Scientist: The target is a DUF2218 domain-containing protein from Rhodospirillales: MARVPTTSPARYLGQLCKHFAHKVPATHDAETGRIEFPFGLCELATGKDVLVMCVSAIDPDSLARMEDVIGSHLTRFAFREPVEISWTRGEA

The starting design is a 93-residue minibinder: DEYLKWLRRFYKEIAGKGYTASEMIDKVIEGFKKEGKKSKSAKFRAKELEKARKANEKSIKKKAKKGEKDEEIFDDVMAEAYTRIWLKSGNSQ

Co-folded model of the target and the binder:
Amino acid sequence: MARVPTTSPARYLGQLCKHFAHKVPATHDAETGRIEFPFGLCELATGKDVLVMCVSAIDPDSLARMEDVIGSHLTRFAFREPVEISWTRGEA
Amino acid sequence: DEYLKWLRRFYKEIAGKGYTASEMIDKVIEGFKKEGKKSKSAKFRAKELEKARKANEKSIKKKAKKGEKDEEIFDDVMAEAYTRIWLKSGNSQ
């Protein structure tokens, strides 16, 4: 899971979902999103000044791939206000 | 990565100066064209930005009439341009 502080959580959520919808099943509304990759799942939610991203996969390599794909693309969308992405796995 | 470095530098010159969304997009395109004199990647990105700008001419005006912030309209066009570049870069996903 990553909790990303931002003043624009809904904007980034929509941008990520619309972006990936070109290649994989992806849906969203104003507060939640879901992106289904062949190797994992990303679920997104907004809170007050925060974007929450939860990734899941069947093995650690796929999980790392999910974290890298979602994180790298979010960084590109957030060029005006660089974001900090810290992934916390459920094993902590 | 060169894309984020260029984009952040160009935006630094635009931020807080009261530009419309159209003006901000045009200034970023100009920035990539200048870098395109010495970088094939920057030239390609300038071309894709021009396409996204043109494809969104009506949407930009409509969103502005609805009172959407210029920075948000700018972000939406930039996001579309990034997607165009990503799809053309041979990403297998």
């Amino acid at each position: 899971m990553a909790r990303v502080p931002t003043t624009s959580p809904a904007r980034y959520l929509g941008q990520l979902c619309k972006h990936f919808a070109h290649k994989v099943p992806a849906t969203h509304d104003a507060e939640t999103g879901r992106i289904e990759f062949p190797f994992g799942l990303c679920e997104l939610a907004t809170g007050k000044d925060v974007l929450v991203m939860c990734v899941s996969a069947i093995d650690p390599d796929s999980l790392a791939r999910m974290e890298d794909v979602i994180g790298s693309h979010l960084t590109r969308f957030a060029f005006r206000e660089p974001v900090e992405i810290s992934w916390t796995r459920g094993e902590a | 990565d060169e894309y984020l470095k260029w984009l952040r530098r160009f935006y630094k010159e635009i931020a807080g100066k009261g530009y419309t969304a159209s003006e901000m997009i045009d200034k970023v395109i100009e920035g990539f064209k200048k870098e395109g004199k010495k970088s094939k990647s920057a030239k390609f990105r300038a071309k894709e930005l021009e396409k996204a700008r043109k494809a969104n001419e009506k949407s930009i005006k409509k969103k502005a009439k609805k009172g959407e912030k210029d920075e948000e309209i700018f972000d939406d066009v930039m996001a579309e341009a990034y997607t165009r570049i990503w799809l053309k870069s041979g990403n297998s996903q």

Where do they meet?

Colleague: The binder's first and fourth helices face a mostly helical patch of the target, with basic R11, R76 and R80, histidines H19, H22 and H73, and aromatic F77 and F79. Structures and binding effects here all come from computational prediction, not measurement.

Scientist: One variant changes the binder's first helix: Y to L at position 3 and R to V at 8. The originals rest against target R76 and P82, respectively. What happens?

Colleague: Predicted binding is essentially unchanged, so the starting design stays. L3 only grazes target R76, and V8 target F79, suggesting the original contacts contribute little.

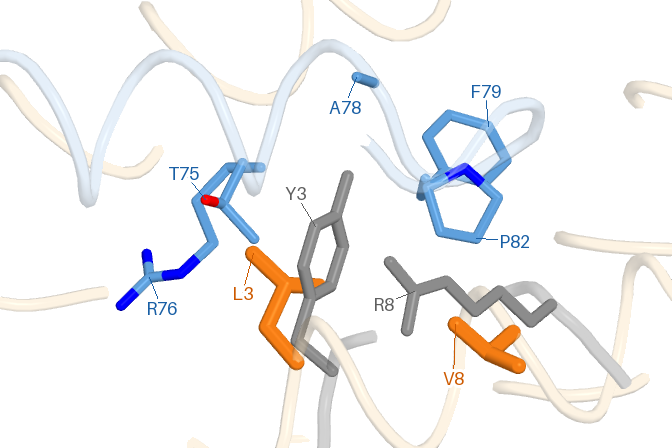
Binder mutations R8V and Y3L near target R76, F79 and P82, with old side chains gray, new ones orange and target residues blue. The close-ups each come from a single predicted structure, whose polar contacts are dashed; the text follows the consensus of the predictions, so the two can differ.

Scientist: What about M to W at position 78, which lies against target F79, with Q to M at 93, which brushes target K23, F39 and R65?

Colleague: The pair performs about the same in silico and is dropped. W78 keeps the contact and M93 meets target K23, V24 and F37, but binder F74 leaves target R80, perhaps offsetting any benefit.

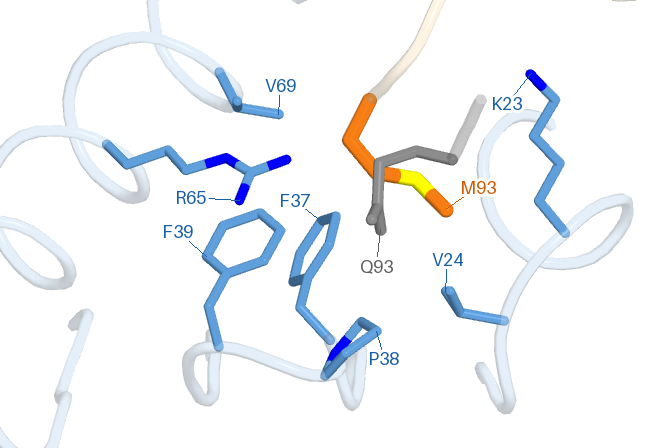
Q93M near target K23, V24 and F37.

Scientist: Take D to G at position 76 and W to V at 86. The aspartate forms a salt bridge with target R11, and the tryptophan contacts target H19, F20, K23 and H73.

Colleague: That is a large predicted loss, with no reliable placement of the binder. Glycine removes a charge and can weaken a helix, while valine cannot span the tryptophan's surface. Either could be responsible.

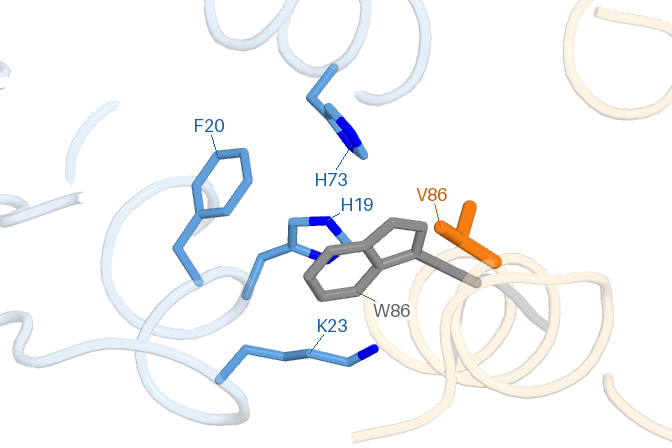
W86V overlaid on the earlier pose, with target H19, F20, K23 and H73.

Scientist: And F to A at position 74, beside target F79 and R80, with D to A at 76, again R11's partner?

Colleague: Predicted affinity decreases sharply, and the binding geometry becomes uncertain. Alanine suits helices, so the missing ring or charge is a likelier cause than backbone flexibility.

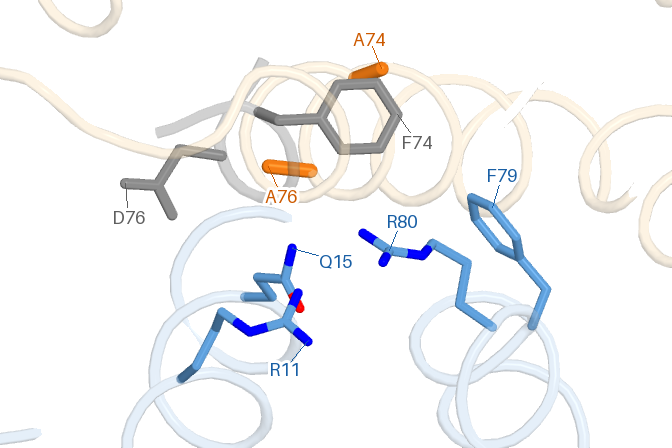
F74A and D76A with target R11, Q15, F79 and R80.

Scientist: Next come L to I at position 7 and Y to F at 82. The leucine touches target F79; the tyrosine sits among target H19, H73, R76 and F77, hydrogen bonding to H73.

Colleague: This variant outperforms the start in silico and becomes the current lead. Both residues keep their packing, binder L4 reaches target T75, and binder D75 pairs with target R11. The tyrosine's hydrogen bond seems dispensable, though neither mutation can claim the gain alone.

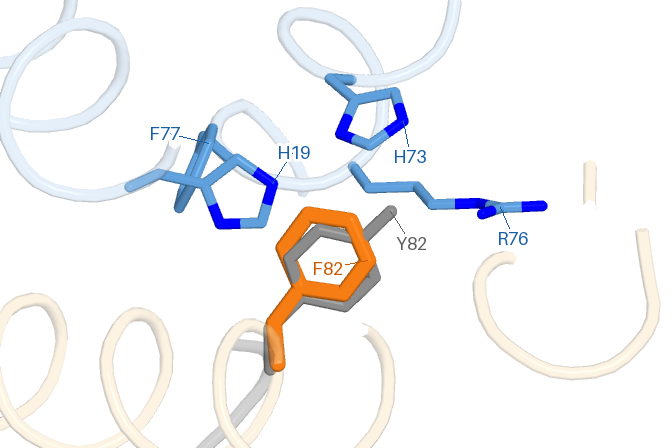
Y82F among target H19, H73, R76 and F77.

Scientist: How about A to E at position 79, facing target Q15 and F77, with L to I at 87, against target H22 and K23?

Colleague: They are predicted to impair binding. Both keep their neighbors, and binder W86 adds a backbone hydrogen bond to target K23. A charge beside an aromatic ring may be costly, or isoleucine's branching may suit this helix poorly.

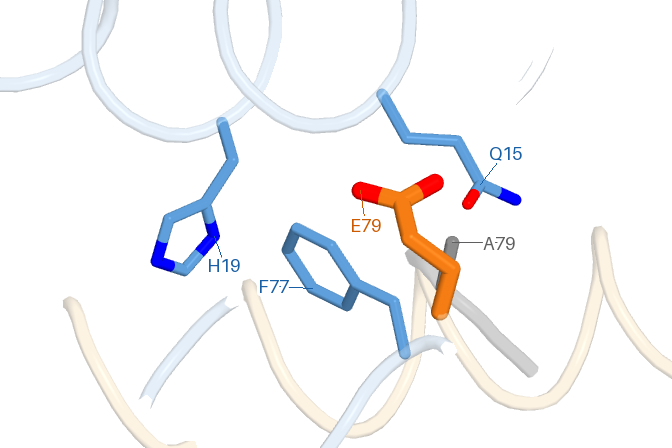
A79E beside target Q15, H19 and F77.

Scientist: Consider E to S at position 71, which leans on target R80, and F to Q at 82, whose ring meets target H19, H73, R76 and F77.

Colleague: Predicted affinity increases, making this the current lead. Yet both new side chains make only glancing contact, and binder D75 loses its bridge to target R11. The contacts don't explain the gain.

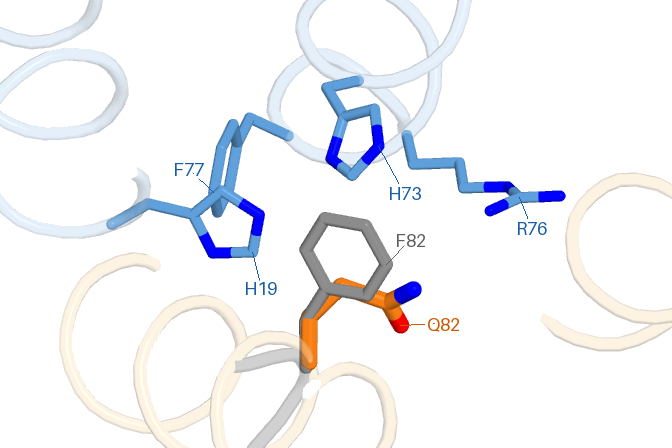
F82Q with target H19, H73, R76 and F77.

Scientist: What of K to V at position 62, which has no persistent target contact, with L to I at 87, next to target H22 and K23?

Colleague: The variant underperforms the current lead in silico. V62 stays off the target, while I87 keeps H22 but loses its packing with K23. Position 87 is the natural suspect, although valine could disturb the binder's third helix.

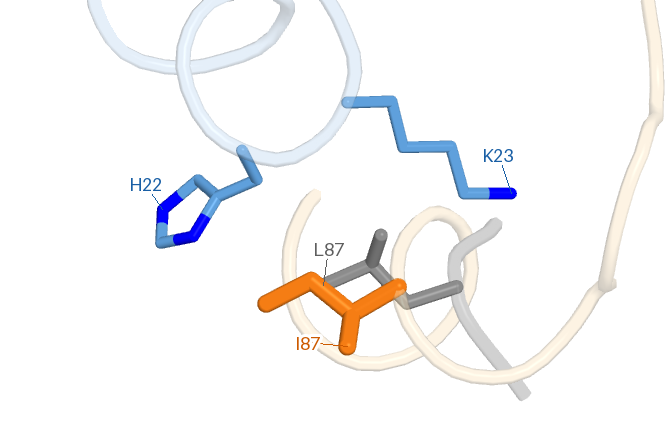
L87I beside target H22 and K23.

Scientist: And A to F at position 79 alone, where the alanine touches target Q15 and F77?

Colleague: It gives a predicted gain and becomes the current lead. The ring keeps those contacts and adds target K18 and H19, probably covering surface that alanine leaves open. Binder D75 also regains target R11 and hydrogen bonds to target Q15, while binder Q82 settles against target F77.

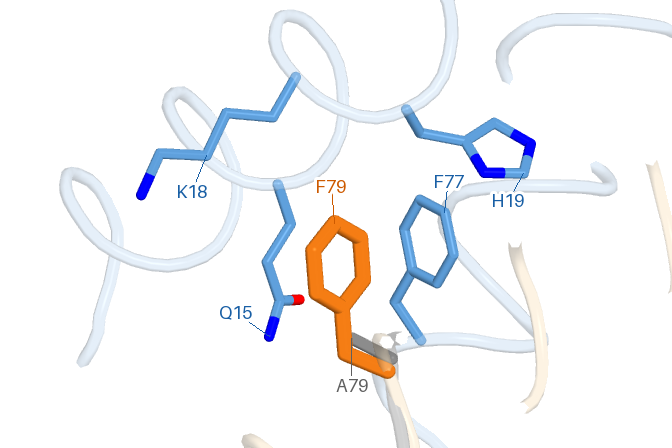
Binder A79F among target Q15, K18, H19 and F77.

Scientist: What does L to I at position 87 do by itself, given leucine's contacts with target H22 and K23?

Colleague: It is predicted to impair binding severely. I87 packs only with H22, and despite new backbone hydrogen bonds elsewhere, binder E72 and D75 lose their bridges to target R11. Branching next to the backbone may shift how the helix sits, which could also explain both earlier losses involving I87.

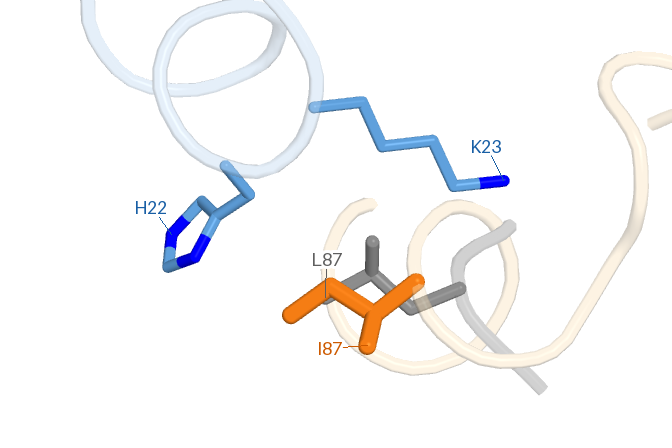
L87I with target H22 and K23.

Scientist: Now A to I at position 52, with no lasting target contact, and E to D at 72, which forms a salt bridge with target R11?

Colleague: Predicted affinity holds level, so neither is kept. I52 remains uninvolved, and D72 bridges both target R11 and R80. Several packing contacts disappear and binder R45 approaches the like-charged target R76, possibly cancelling that benefit.

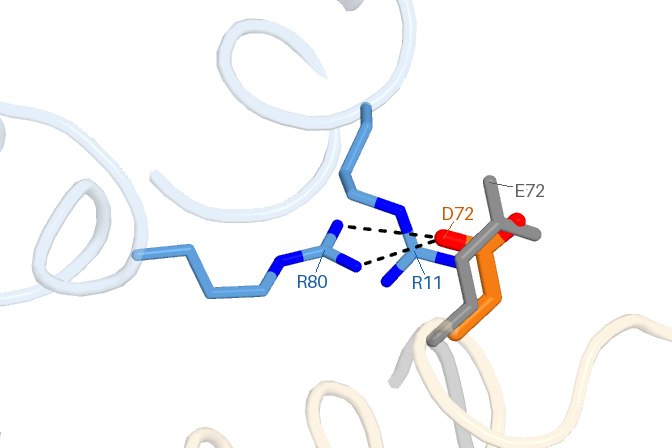
E72D with target R11 and R80.

Scientist: Suppose we take Y to K at position 11, against target F79 and R80, and Q to S at 82, against target F77.

Colleague: That underperforms badly in silico, leaving no dependable pose. Lysine replaces an aromatic surface with positive charge near an arginine, and serine may be too short to reach F77. Their effects can't be separated.

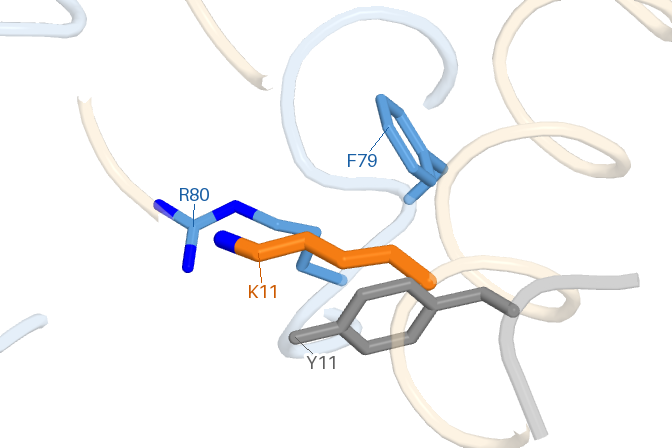
Y11K overlaid on the earlier pose, with target F79 and R80.

Scientist: How does D to G at position 76 fare with M to L at 78? The originals pair with target R11 and rest on target F79, respectively.

Colleague: The predicted loss is large. L78 still touches F79, but G76 makes no stable contact, and binder D75 loses its hydrogen bond to target Q15. Every variant removing D76 falls steeply, suggesting its charge matters, though it is never changed alone.

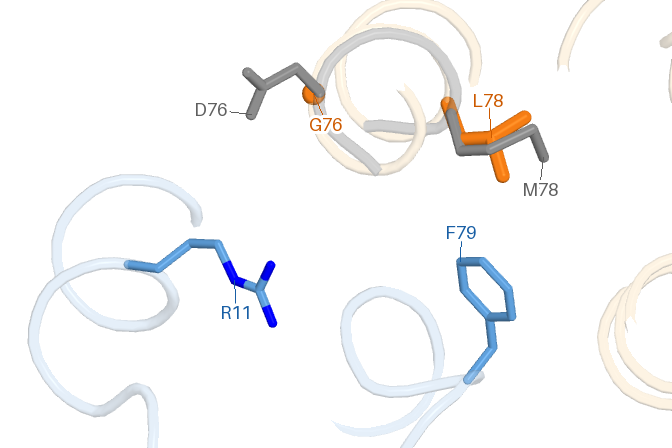
M78L and D76G with target R11 and F79.

Scientist: In the first helix, what about L to G at position 4, touching target T75 and R76, and R to L at 8, touching target P82?

Colleague: Predicted affinity decreases substantially. L8 retains P82, whereas G4 no longer engages the target, and the bond from binder D75 to target Q15 disappears. Glycine is the likelier cause, removing packing and potentially fraying the helix.

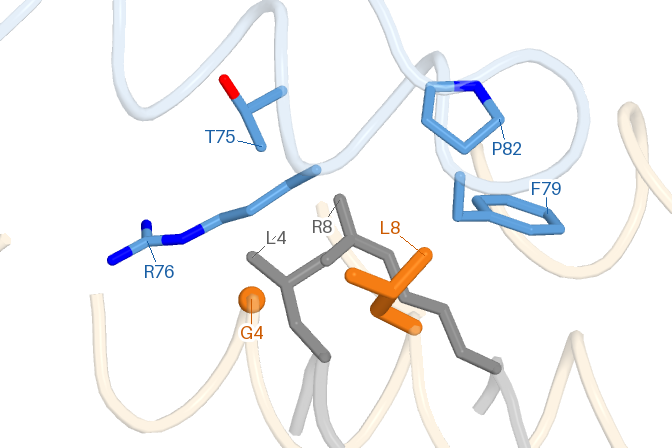
R8L and L4G near target T75, R76, F79 and P82.

Scientist: Then D to W at position 75 and T to H at 83? The aspartate engages target R11, Q15 and R80; the threonine hydrogen bonds to target H19 and touches H22.

Colleague: They are predicted to impair binding greatly, and no trustworthy complex emerges. Tryptophan cannot replace the salt bridges, and both larger residues may crowd the interface.

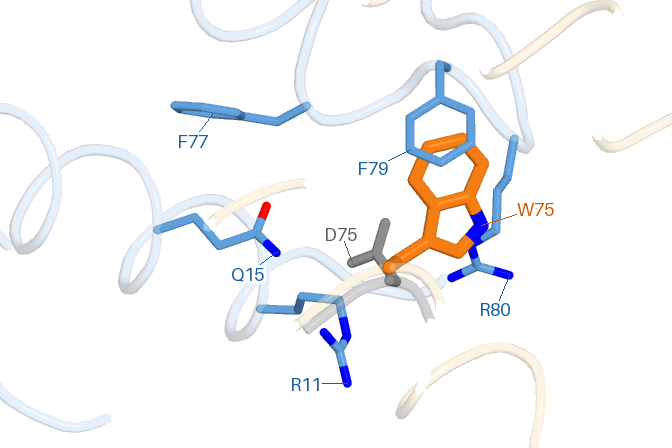
D75W overlaid on the earlier pose, with target R11, Q15, F77, F79 and R80.

Scientist: What about R to Q at position 8, on target P82, with E to D at 72, paired with target R11?

Colleague: This outperforms the current lead in silico and replaces it. Q8 only skims target F79 and P82, D72 bridges target R11 and R80, and binder S71 hydrogen bonds to R80. Removing positive charge near a basic surface may help too. D72 brings no predicted gain alongside I52, so the credit belongs to this combination.

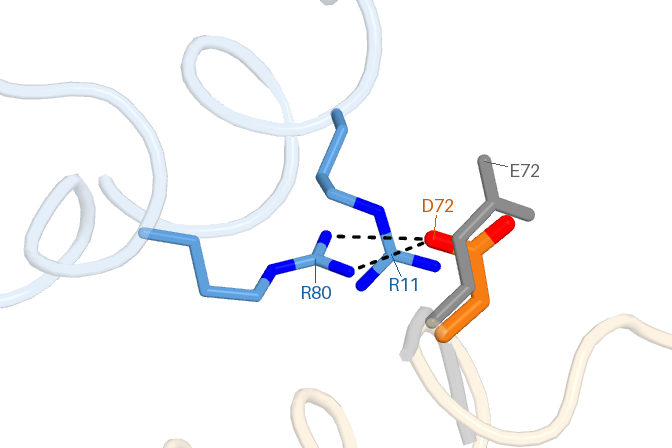
E72D alongside target R11 and R80.

Scientist: And Y to F at position 3, against target R76, with D to N at 75, the partner of target R11, Q15 and R80?

Colleague: A steep predicted loss follows, with the binder's position unresolved. Asparagine keeps aspartate's shape but not its charge. Since position 3 tolerates leucine in an earlier pair, the missing charge is the more plausible cause.

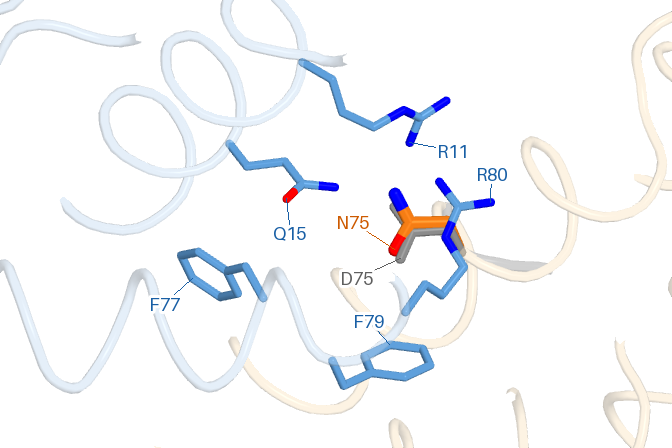
D75N overlaid on the earlier pose, with target R11, Q15, F77, F79 and R80.

Scientist: Which design is best overall?

Colleague: The one carrying I7, Q8, S71, D72, F79 and Q82, which far outperforms the start in silico and has a confidently predicted interface: DEYLKWIQRFYKEIAGKGYTASEMIDKVIEGFKKEGKKSKSAKFRAKELEKARKANEKSIKKKAKKGEKDSDIFDDVMFEAQTRIWLKSGNSQ

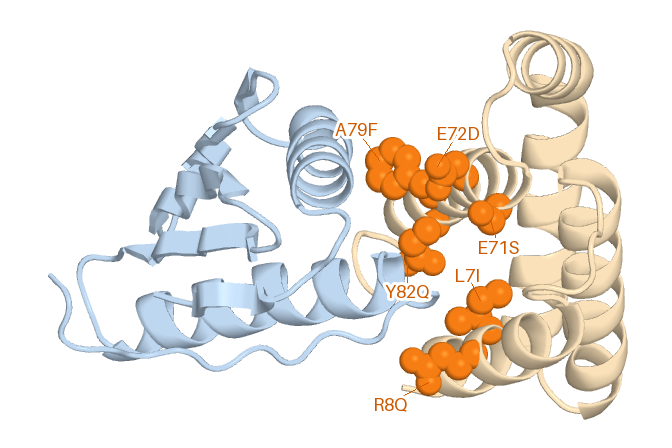
The final complex, with the target pale blue, the binder pale orange and side chains that differ from the start as orange spheres.

Scientist: So what does this target want from a binder?

Colleague: The predictions favor aspartates at binder positions 72, 75 and 76, facing target R11 and R80, with serine at 71 hydrogen bonding to R80. They favor nonpolar or aromatic side chains around target F79, supplied by binder L4, I7, Y11, F74 and M78. Further along, phenylalanine at binder position 79 and glutamine at 82 meet target F77, while binder T83, W86 and L87 cover the patch around target H19, H22 and K23.

The clearest thing to avoid is isoleucine at 87. Evidence from paired mutations also argues against neutralizing 75 or 76, putting glycine at 4, or giving up the rings at 11, 74 and 86.